The target was precorrin-2 dehydrogenase from Eubacteriales, an enzyme of siroheme synthesis. Its binding site consisted of a beta strand, a neighbouring helix with several hydrophobic side chains, and loops from near both ends of the chain.

The target sequence, which may be one domain of the protein, was: MEKPYFPMFIDLSGKKILMVGGGSIALRRVRTLLKFRVDILVVAPELCGGLAKLAQEGKIRAEHREYRDSDTEETDIVLAATDSSEVNRHVWEVCRKAGIPVNVADDRNLCDFYFPSVVMNEEVVIGINSGGSDPGKVKETRQKIEKLFSVSSPGKVFPA

The starting design was a minibinder of 64 residues: GKKIEFKQDVTYIGGDVFAWVSAGKTTIAFSLSDKYLKKLGLFTEESHVAYAEQVIEKFKEILQ

Co-folded model of the target and the binder:
Amino acid sequence: MEKPYFPMFIDLSGKKILMVGGGSIALRRVRTLLKFRVDILVVAPELCGGLAKLAQEGKIRAEHREYRDSDTEETDIVLAATDSSEVNRHVWEVCRKAGIPVNVADDRNLCDFYFPSVVMNEEVVIGINSGGSDPGKVKETRQKIEKLFSVSSPGKVFPA
Amino acid sequence: GKKIEFKQDVTYIGGDVFAWVSAGKTTIAFSLSDKYLKKLGLFTEESHVAYAEQVIEKFKEILQ
């Protein structure tokens, strides 16, 4: 491990998020982010059914086209999750020059931040992250936490 | 066996608690709202922090 990663909570309310990509990874990211009152634009030539449904419901905006460098203008955070490593890397380069935080799904070394696995309810938010180095451990940890909360209310697992 | 060194922190802000615990490359970060903690019968900064520390110890068990 070459870099220590600082764990922090960030208020995402009202932030403008650009998702470049329309597949299952993009859908998973968007579903998590919608829990945090963000303004999401998805740009992709094709959107999977789940993303298309979210756009239909007015929960996200979507543009059915290729990414353009101008898409990052007026954007607070960018996620790149296309099936093209070349496009993902180009998005990263644009964001780096513009000073916009970017996460690239297919290369953990191009990420300014890591997307956590999130377990939450109205009162508790839990994020689990390994910086992309141990996704199996993250999944196992998430499952153990979910089991604790699914059997009882979150508060009853940790009595005062 | 392996030794696991835990790193952790607890921050109290206006009744809310923000905390994290790390083992190696894996971090669990969590927040507990003032509203939630009061539902548990916890009404002071000391009790909110103490509860968060108990949650950290549970997460250490999960992390190993």
């Amino acid at each position: 491990m070459e870099k220590p990663y600082f764990p922090m909570f960030i208020d995402l309310s009202g932030k403008k998020i650009l998702m470049v990509g329309g597949g299952s990874i993009a859908l998973r990211r968007v579903r998590t982010l919608l829990k945090f009152r963000v303004d999401i634009l998805v740009v992709a030539p094709e959107l999977c059914g789940g993303l298309a449904k979210l756009a239909q419901e007015g929960k996200i905006r979507a543009e059915h086209r290729e990414y353009r460098d101008s898409d990052t203008e007026e954007t607070d955070i960018v996620l790149a999750a296309t099936d093209s490593s070349e496009v993902n890397r180009h998005v990263w380069e644009v964001c780096r020059k513009a000073g916009i935080p970017v996460n690239v799904a297919d290369d953990r070394n191009l990420c300014d931040f890591y997307f956590p696995s999130v377990v939450m309810n109205e009162e508790v938010v839990i994020g689990i992250n390994s910086g992309g180095s141990d996704p199996g451990k993250v999944k196992e940890t998430r499952q153990k936490i979910e089991k604790l909360f699914s059997v009882s209310s979150p508060g009853k697992v940790f009595p005062a | 066996g392996k030794k696991i060194e835990f790193k952790q922190d607890v921050t109290y802000i206006g009744g809310d608690v923000f905390a994290w615990v790390s083992a190696g490359k894996t971090t669990i970060a969590f927040s507990l709202s003032d509203k939630y903690l009061k539902k548990l019968g916890l009404f002071t900064e000391e009790s909110h922090v103490a509860y968060a520390e108990q949650v950290i110890e549970k997460f250490k068990e999960i992390l190993q």

All structures and binding outcomes described here came from computed models of the complex, and none was measured.

At the start, the binder's third strand paired with the target strand through backbone hydrogen bonds to V125, G127 and N129. On one face of this shared sheet, binder residues F18, W20, T27, A29 and S31 met target P7 or F9. On the other, binder I28, F30 and L32 joined the two binder helices in covering the target's strand, helix and C-terminal loop. Each variant was built on, and compared with, the best design so far, called the parent sequence.

Replacing T with W-sized bulk was not involved in the first variant, which had T to I at position 26 and did essentially nothing to predicted binding. The threonine, in the binder's third strand, lay against target K137. Isoleucine kept that contact and also reached target S130, apparently to little effect, and T26 was retained.

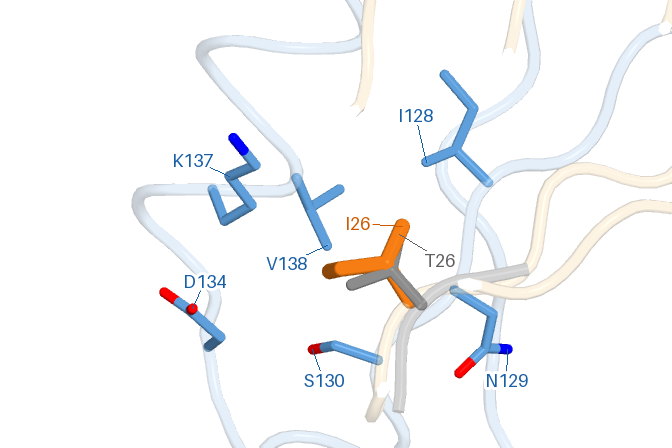
T to I at position 26 near target S130 and K137, with the old side chain in gray, the new one in orange and target residues in blue. Here and below, any dashes link polar atoms that lie close in one sampled model; only those that persist from model to model count as bonds in the text.

S to N at position 33 likely made a tighter binder, according to the prediction. Serine, in the loop after the third strand, had only grazed target E123. Asparagine rested against that residue, and their backbones formed a hydrogen bond, which may have extended the strand pairing. N33 was carried forward.

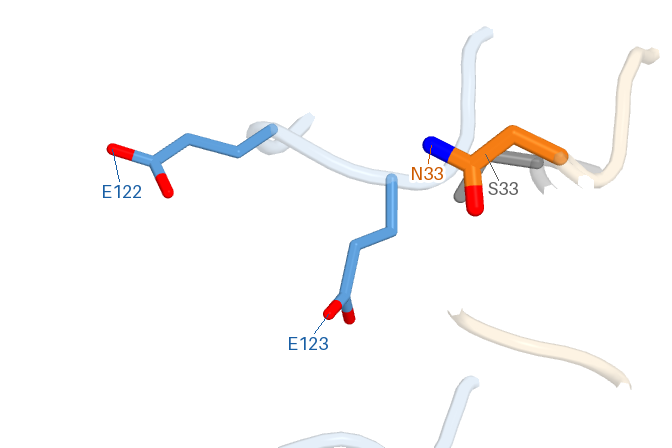
S to N at position 33, beside target E122 and E123.

The binder with A to I at position 29 was a stronger predicted hit than the parent sequence. Alanine, midway along the third strand, touched target F9 and made a backbone hydrogen bond to G127. Isoleucine kept both and added packing against target P7, M8 and G127, suggesting that it filled space a methyl group left empty. I29 joined N33 in the parent sequence.

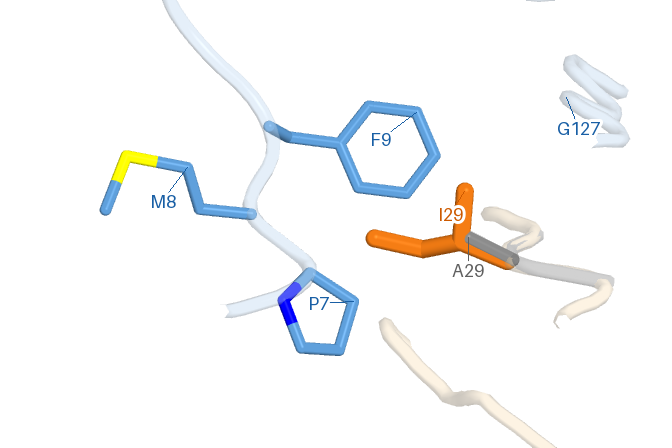
A to I at position 29, with target P7, M8, F9 and G127.

The variant with I to N at position 13 was predicted to bind less strongly and was dropped. Neither side chain at this first-strand position made a lasting contact with the target, so direct contacts did not explain the result. Asparagine suits beta strands less well than isoleucine and may have unsettled the binder's own sheet.

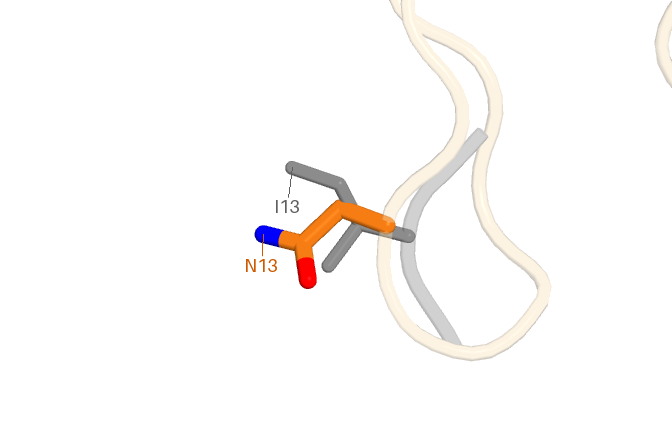
I to N at position 13, with no target residue near enough to draw.

K to E at position 39 seemed to hurt modelled binding. Lysine, on the binder's first helix, had formed a salt bridge with target E123. Glutamate put a negative charge beside that same carboxylate, probably turning attraction into repulsion. K39 stayed.

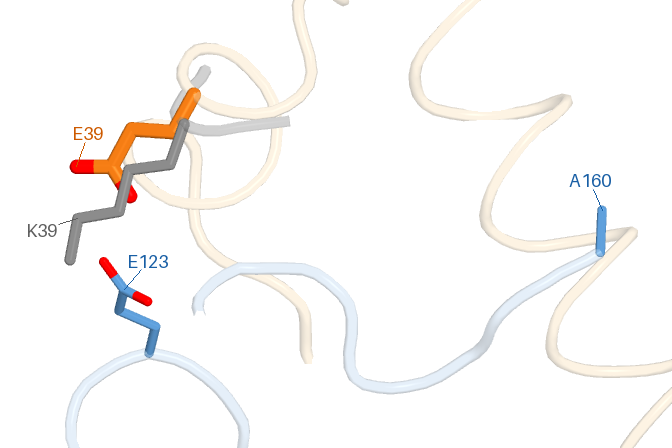
K to E at position 39, with target E123 and A160.

Together, F to K at position 18, I to V at 29, L to Q at 40 and Q to E at 54 reduced predicted binding. In the second strand, K18 still touched target F9, but the smaller V29 gave up packing against target M8 and G127. On the helices, Q40 lost leucine's contact with target A160, and E54 had no steady partner. Thinner hydrophobic packing was a plausible cause, though no replacement could be singled out. None was kept.

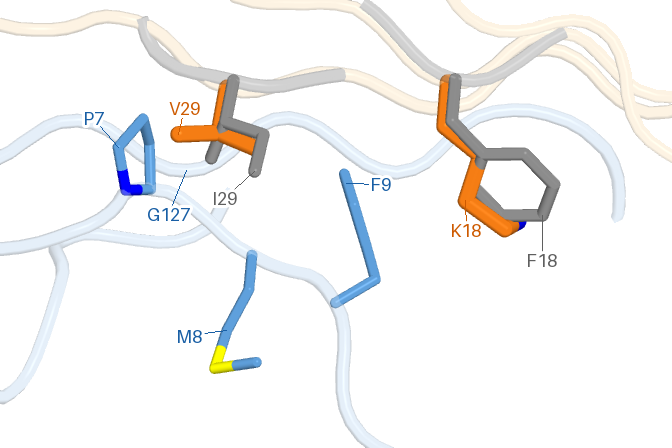
I to V at position 29 and F to K at position 18, with target P7, M8, F9 and G127.

K to F at position 25, N to D at 33, L to K at 40 and I to L at 62 likely made a far looser binder in the model. D33 kept its backbone bond to target E123 but brought a like charge close to it, and K40 only brushed the target's C-terminal loop. On the second helix, L62 traded target T141 for I145, while the loop residue F25 reached target E2. Charge repulsion may have contributed, but it was not tested alone. The set was discarded.

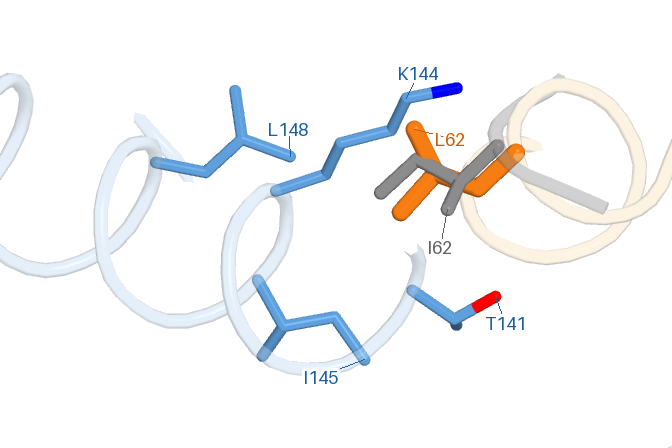
I to L at position 62, with target T141, K144, I145 and L148.

The binder with Y to F at position 51 was a weaker predicted hit. Tyrosine, on the second helix, had hydrogen-bonded to the backbone of the target loop around V157. Phenylalanine lacks the hydroxyl and simply lay against target F158. In this parent sequence, that packing apparently did not make up for the lost bonds, and the replacement was rejected.

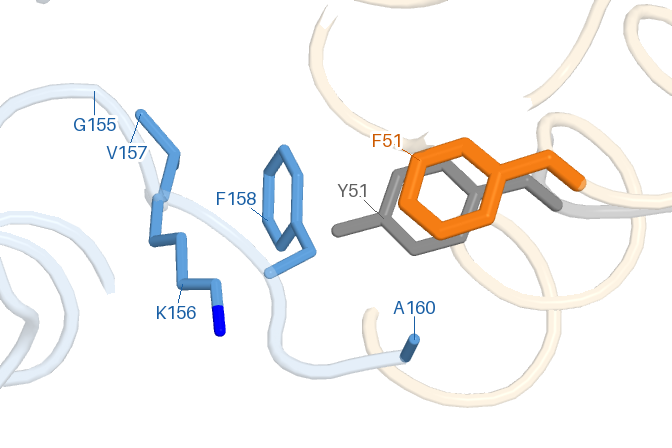
Y to F at position 51, beside target K156, V157 and F158.

The variant with F to Y at position 18, I to L at both 28 and 29, and K to E at 58 was expected to bind far less strongly and was set aside. Y18 still met target F9, L28 added target I128, and L29 stopped packing against target G127. On the second helix, E58 lost lysine's contacts with target L148 and V157. That loss could have mattered, as could removing two beta-branched residues from the pairing strand.

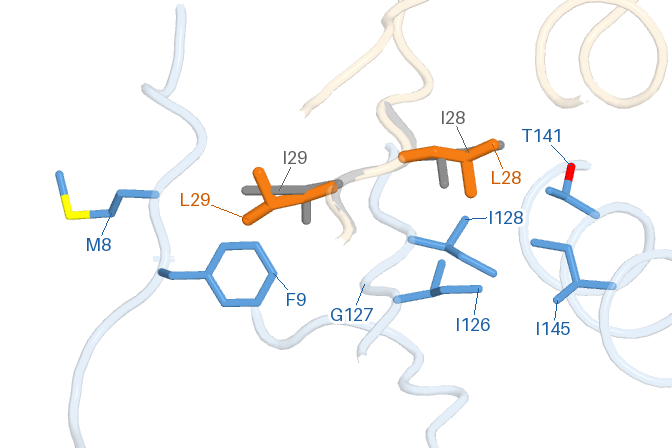
I to L at positions 28 and 29, with target M8, F9, I128, T141 and I145.

I to F at position 28 seemed to hurt predicted binding badly. Isoleucine sat against T141 and I145 of the target helix. The ring kept those contacts and reached target I128, but binder K58 and I62 lost their packing on that helix. The extra bulk may have wedged the two helices apart, and I28 was retained.

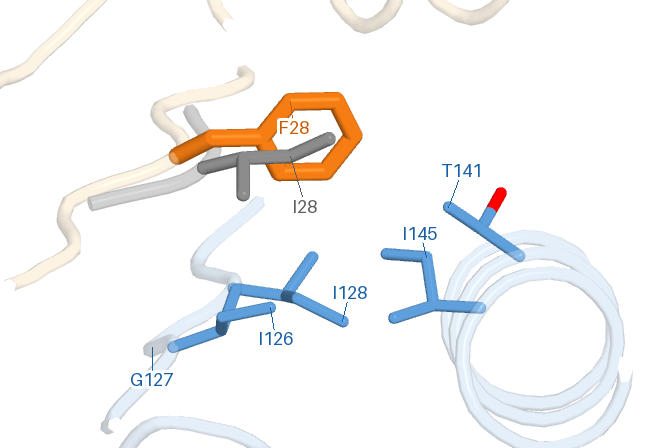
I to F at position 28, with target I128, T141 and I145.

Combining K to T at position 25, Y to Q at 36, L to K at 63 and Q to F at 64 greatly reduced computed binding. On the first helix, Q36 kept target E123 but lost tyrosine's contacts with V124, F158 and A160. K63 lost a backbone hydrogen bond to target K137, and binder K39 lost its salt bridge. New contacts, including T25 with target S133 and F64 with target T141, apparently did not compensate. The parent sequence stood.

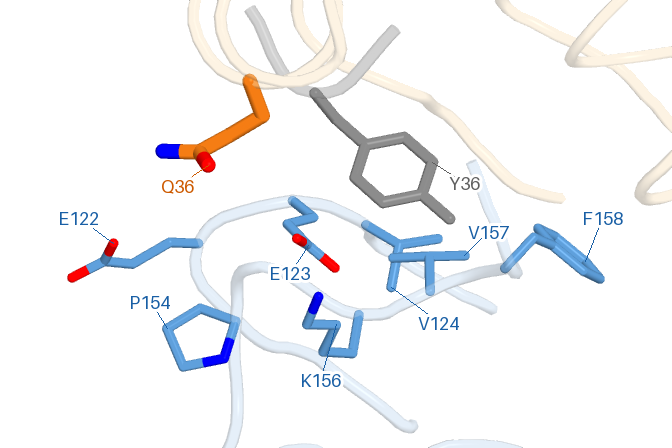
Y to Q at position 36, with target E123, V124 and F158.

S to N at position 31 was predicted to make a far looser binder and was not adopted. Like serine, asparagine touched target F9 and paired with the backbone of V125, to which it added another hydrogen bond. However, binder N33 lost its backbone bond and packing with target E123. The longer side chain may have distorted the end of the paired strands, so that a local gain cost more nearby.

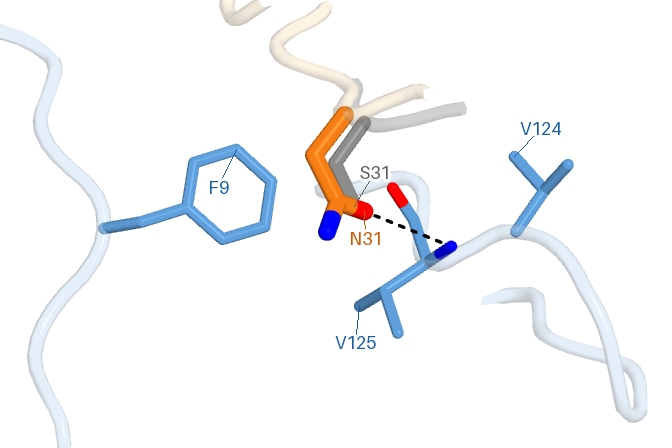
S to N at position 31, with target F9, V124 and V125.

The binder with I to F at position 29, S to L at 31, I to E at 62 and L to Q at 63 was a far weaker predicted hit and was discarded. It could not be placed reliably on the target, so its contacts were unknown. Crowding near target F9 and lost hydrophobic packing against the target helix were both possible causes.

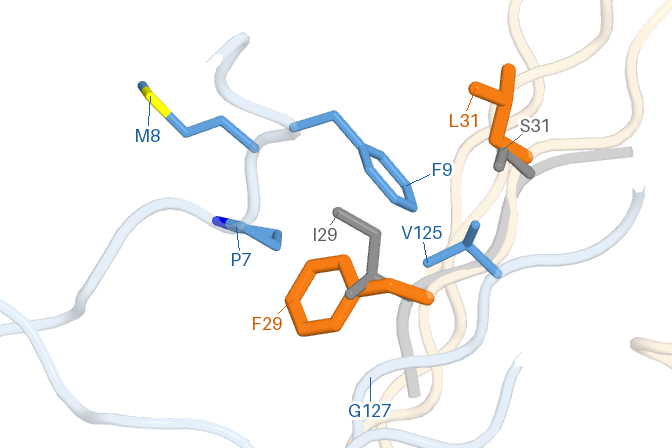
I to F at position 29 and S to L at position 31, laid onto the earlier design's pose near target P7, F9 and V125.

The variant with F to I at position 30 probably bound less strongly, by the prediction. Isoleucine preserved this third-strand contact with target I126 and added V124, but hydrogen bonds from binder N33 to target E123 and from binder Y51 to target V157 disappeared. The cost may have come from a small shift in how this particular design sat. F30 stayed.

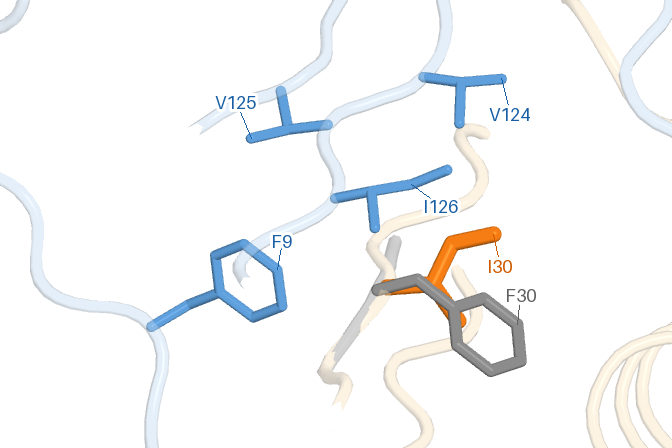
F to I at position 30, with target V124 and I126.

Y to F at position 36, L to F at 37, Y to A at 51 and I to F at 62 together seemed to help predicted binding. Where isoleucine had touched target T141 and K144, F62 spread across K144, I145 and L148, and its backbone bonded to K137. Binder F59 also gained target F149. F36 still lay against target E123 and V124, while F37 made no steady target contact. Both tyrosines' hydrogen bonds to the target loop were gone, so better packing on the helix may have outweighed their loss. No replacement was isolated, and all four entered the parent sequence.

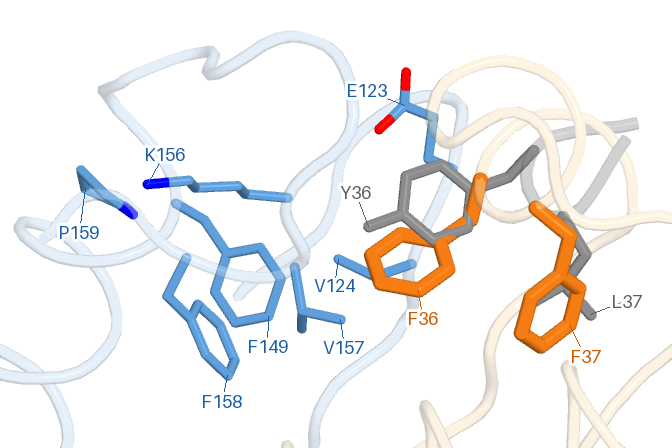
Y to F at position 36 and L to F at position 37, with target E123, V124, F149 and F158.

F to V at position 30 did essentially nothing to modelled binding. Valine touched target I126 just as phenylalanine had, so the ring appeared dispensable here. The contacts did not settle why valine was tolerated when isoleucine had not been, although the parent sequences differed. F30 was kept.

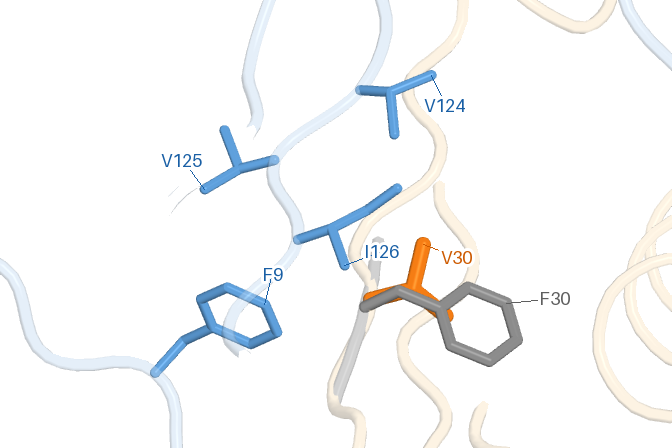
F to V at position 30, with target V124 and I126.

I to H at position 28 likely made a far looser binder, with no dependable placement in the prediction, and was rejected. Isoleucine had packed against target T141 and I145. A flat, polar ring was presumably a poor match for that largely hydrophobic space.

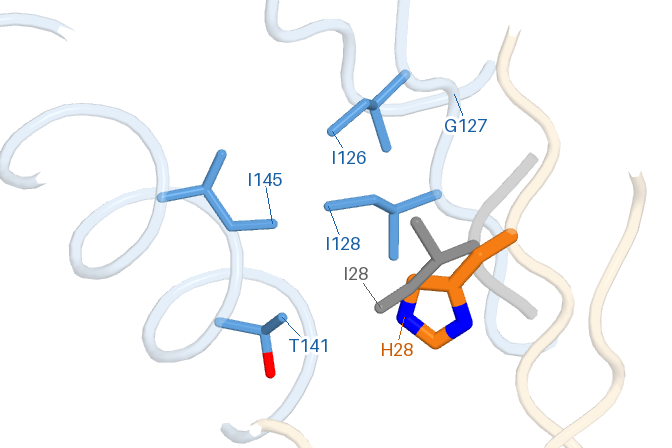
I to H at position 28, with target I126, T141 and I145.

The binder with T to Q at position 26, F to L at 30, F to R at 36 and Q to E at 64 was a far weaker computed hit and was dropped. Its position on the target was too uncertain for contacts to be read. Arginine may have fitted poorly where F36 had covered target V124, but the other replacements could also have been responsible.

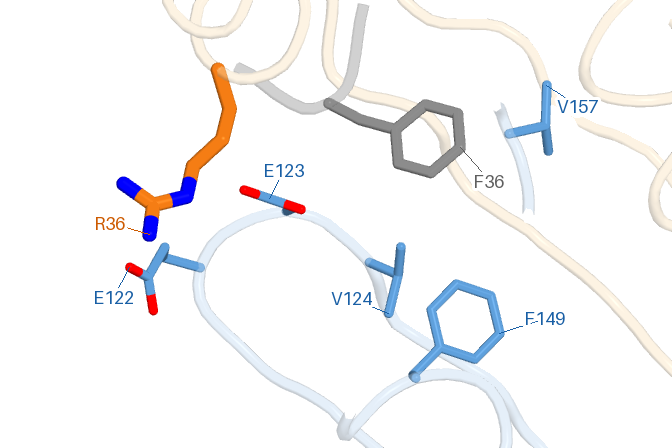
F to R at position 36, laid onto the earlier design's pose near target E123 and V124.

The variant with I to N at position 28 was predicted to bind far less strongly, and it too gave no reliable complex. Asparagine is close to isoleucine in size, which suggested that polarity or lost beta branching, even without added bulk, was costly beside target T141 and I145. I28 remained.

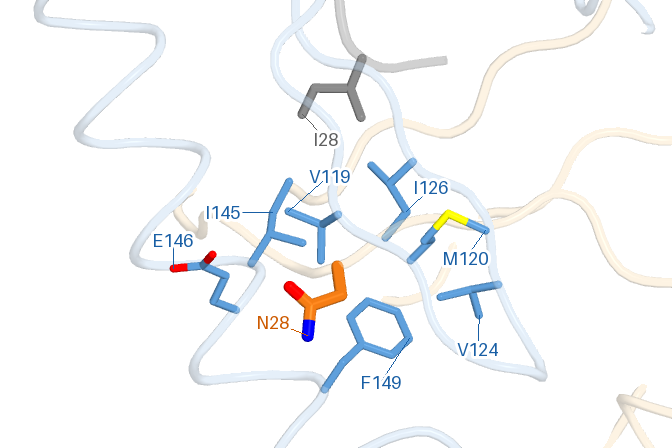
I to N at position 28, laid onto the earlier design's pose with target I126, I145 and F149.

The best design overall carried A to I at position 29, S to N at 33, Y to F at 36, L to F at 37, Y to A at 51 and I to F at 62. Its predicted binding was far better than that of the starting design, and its interface was modelled with confidence.

Its sequence was: GKKIEFKQDVTYIGGDVFAWVSAGKTTIIFSLNDKFFKKLGLFTEESHVAAAEQVIEKFKEFLQ

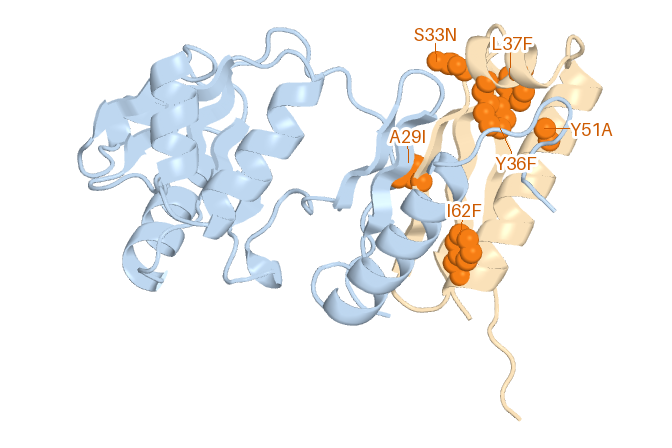
The whole final complex, with the target in pale blue, the binder in pale orange and side chains that differ from the start as orange spheres.

The predictions favored a binder that paired its third strand with target V125, G127 and N129 and continued that pairing to E123 through N33. Along this strand, they favored isoleucine at 28 against the target helix, isoleucine at 29 over target P7 to F9, and a small serine at 31. Position 30 accepted phenylalanine or valine against target I126 in the best design. Around the strand, they favored a positive charge at 39 opposite target E123. Phenylalanines at 36, over target V124, and at 62, along the target helix, were favored as part of a set with F37 and A51.

The predictions argued against aromatic or polar side chains at binder position 28, asparagine at 31 or at the distant position 13, and negative charge near target E123. They also argued against adding a contact at the expense of the strand pairing or the packing between the helices.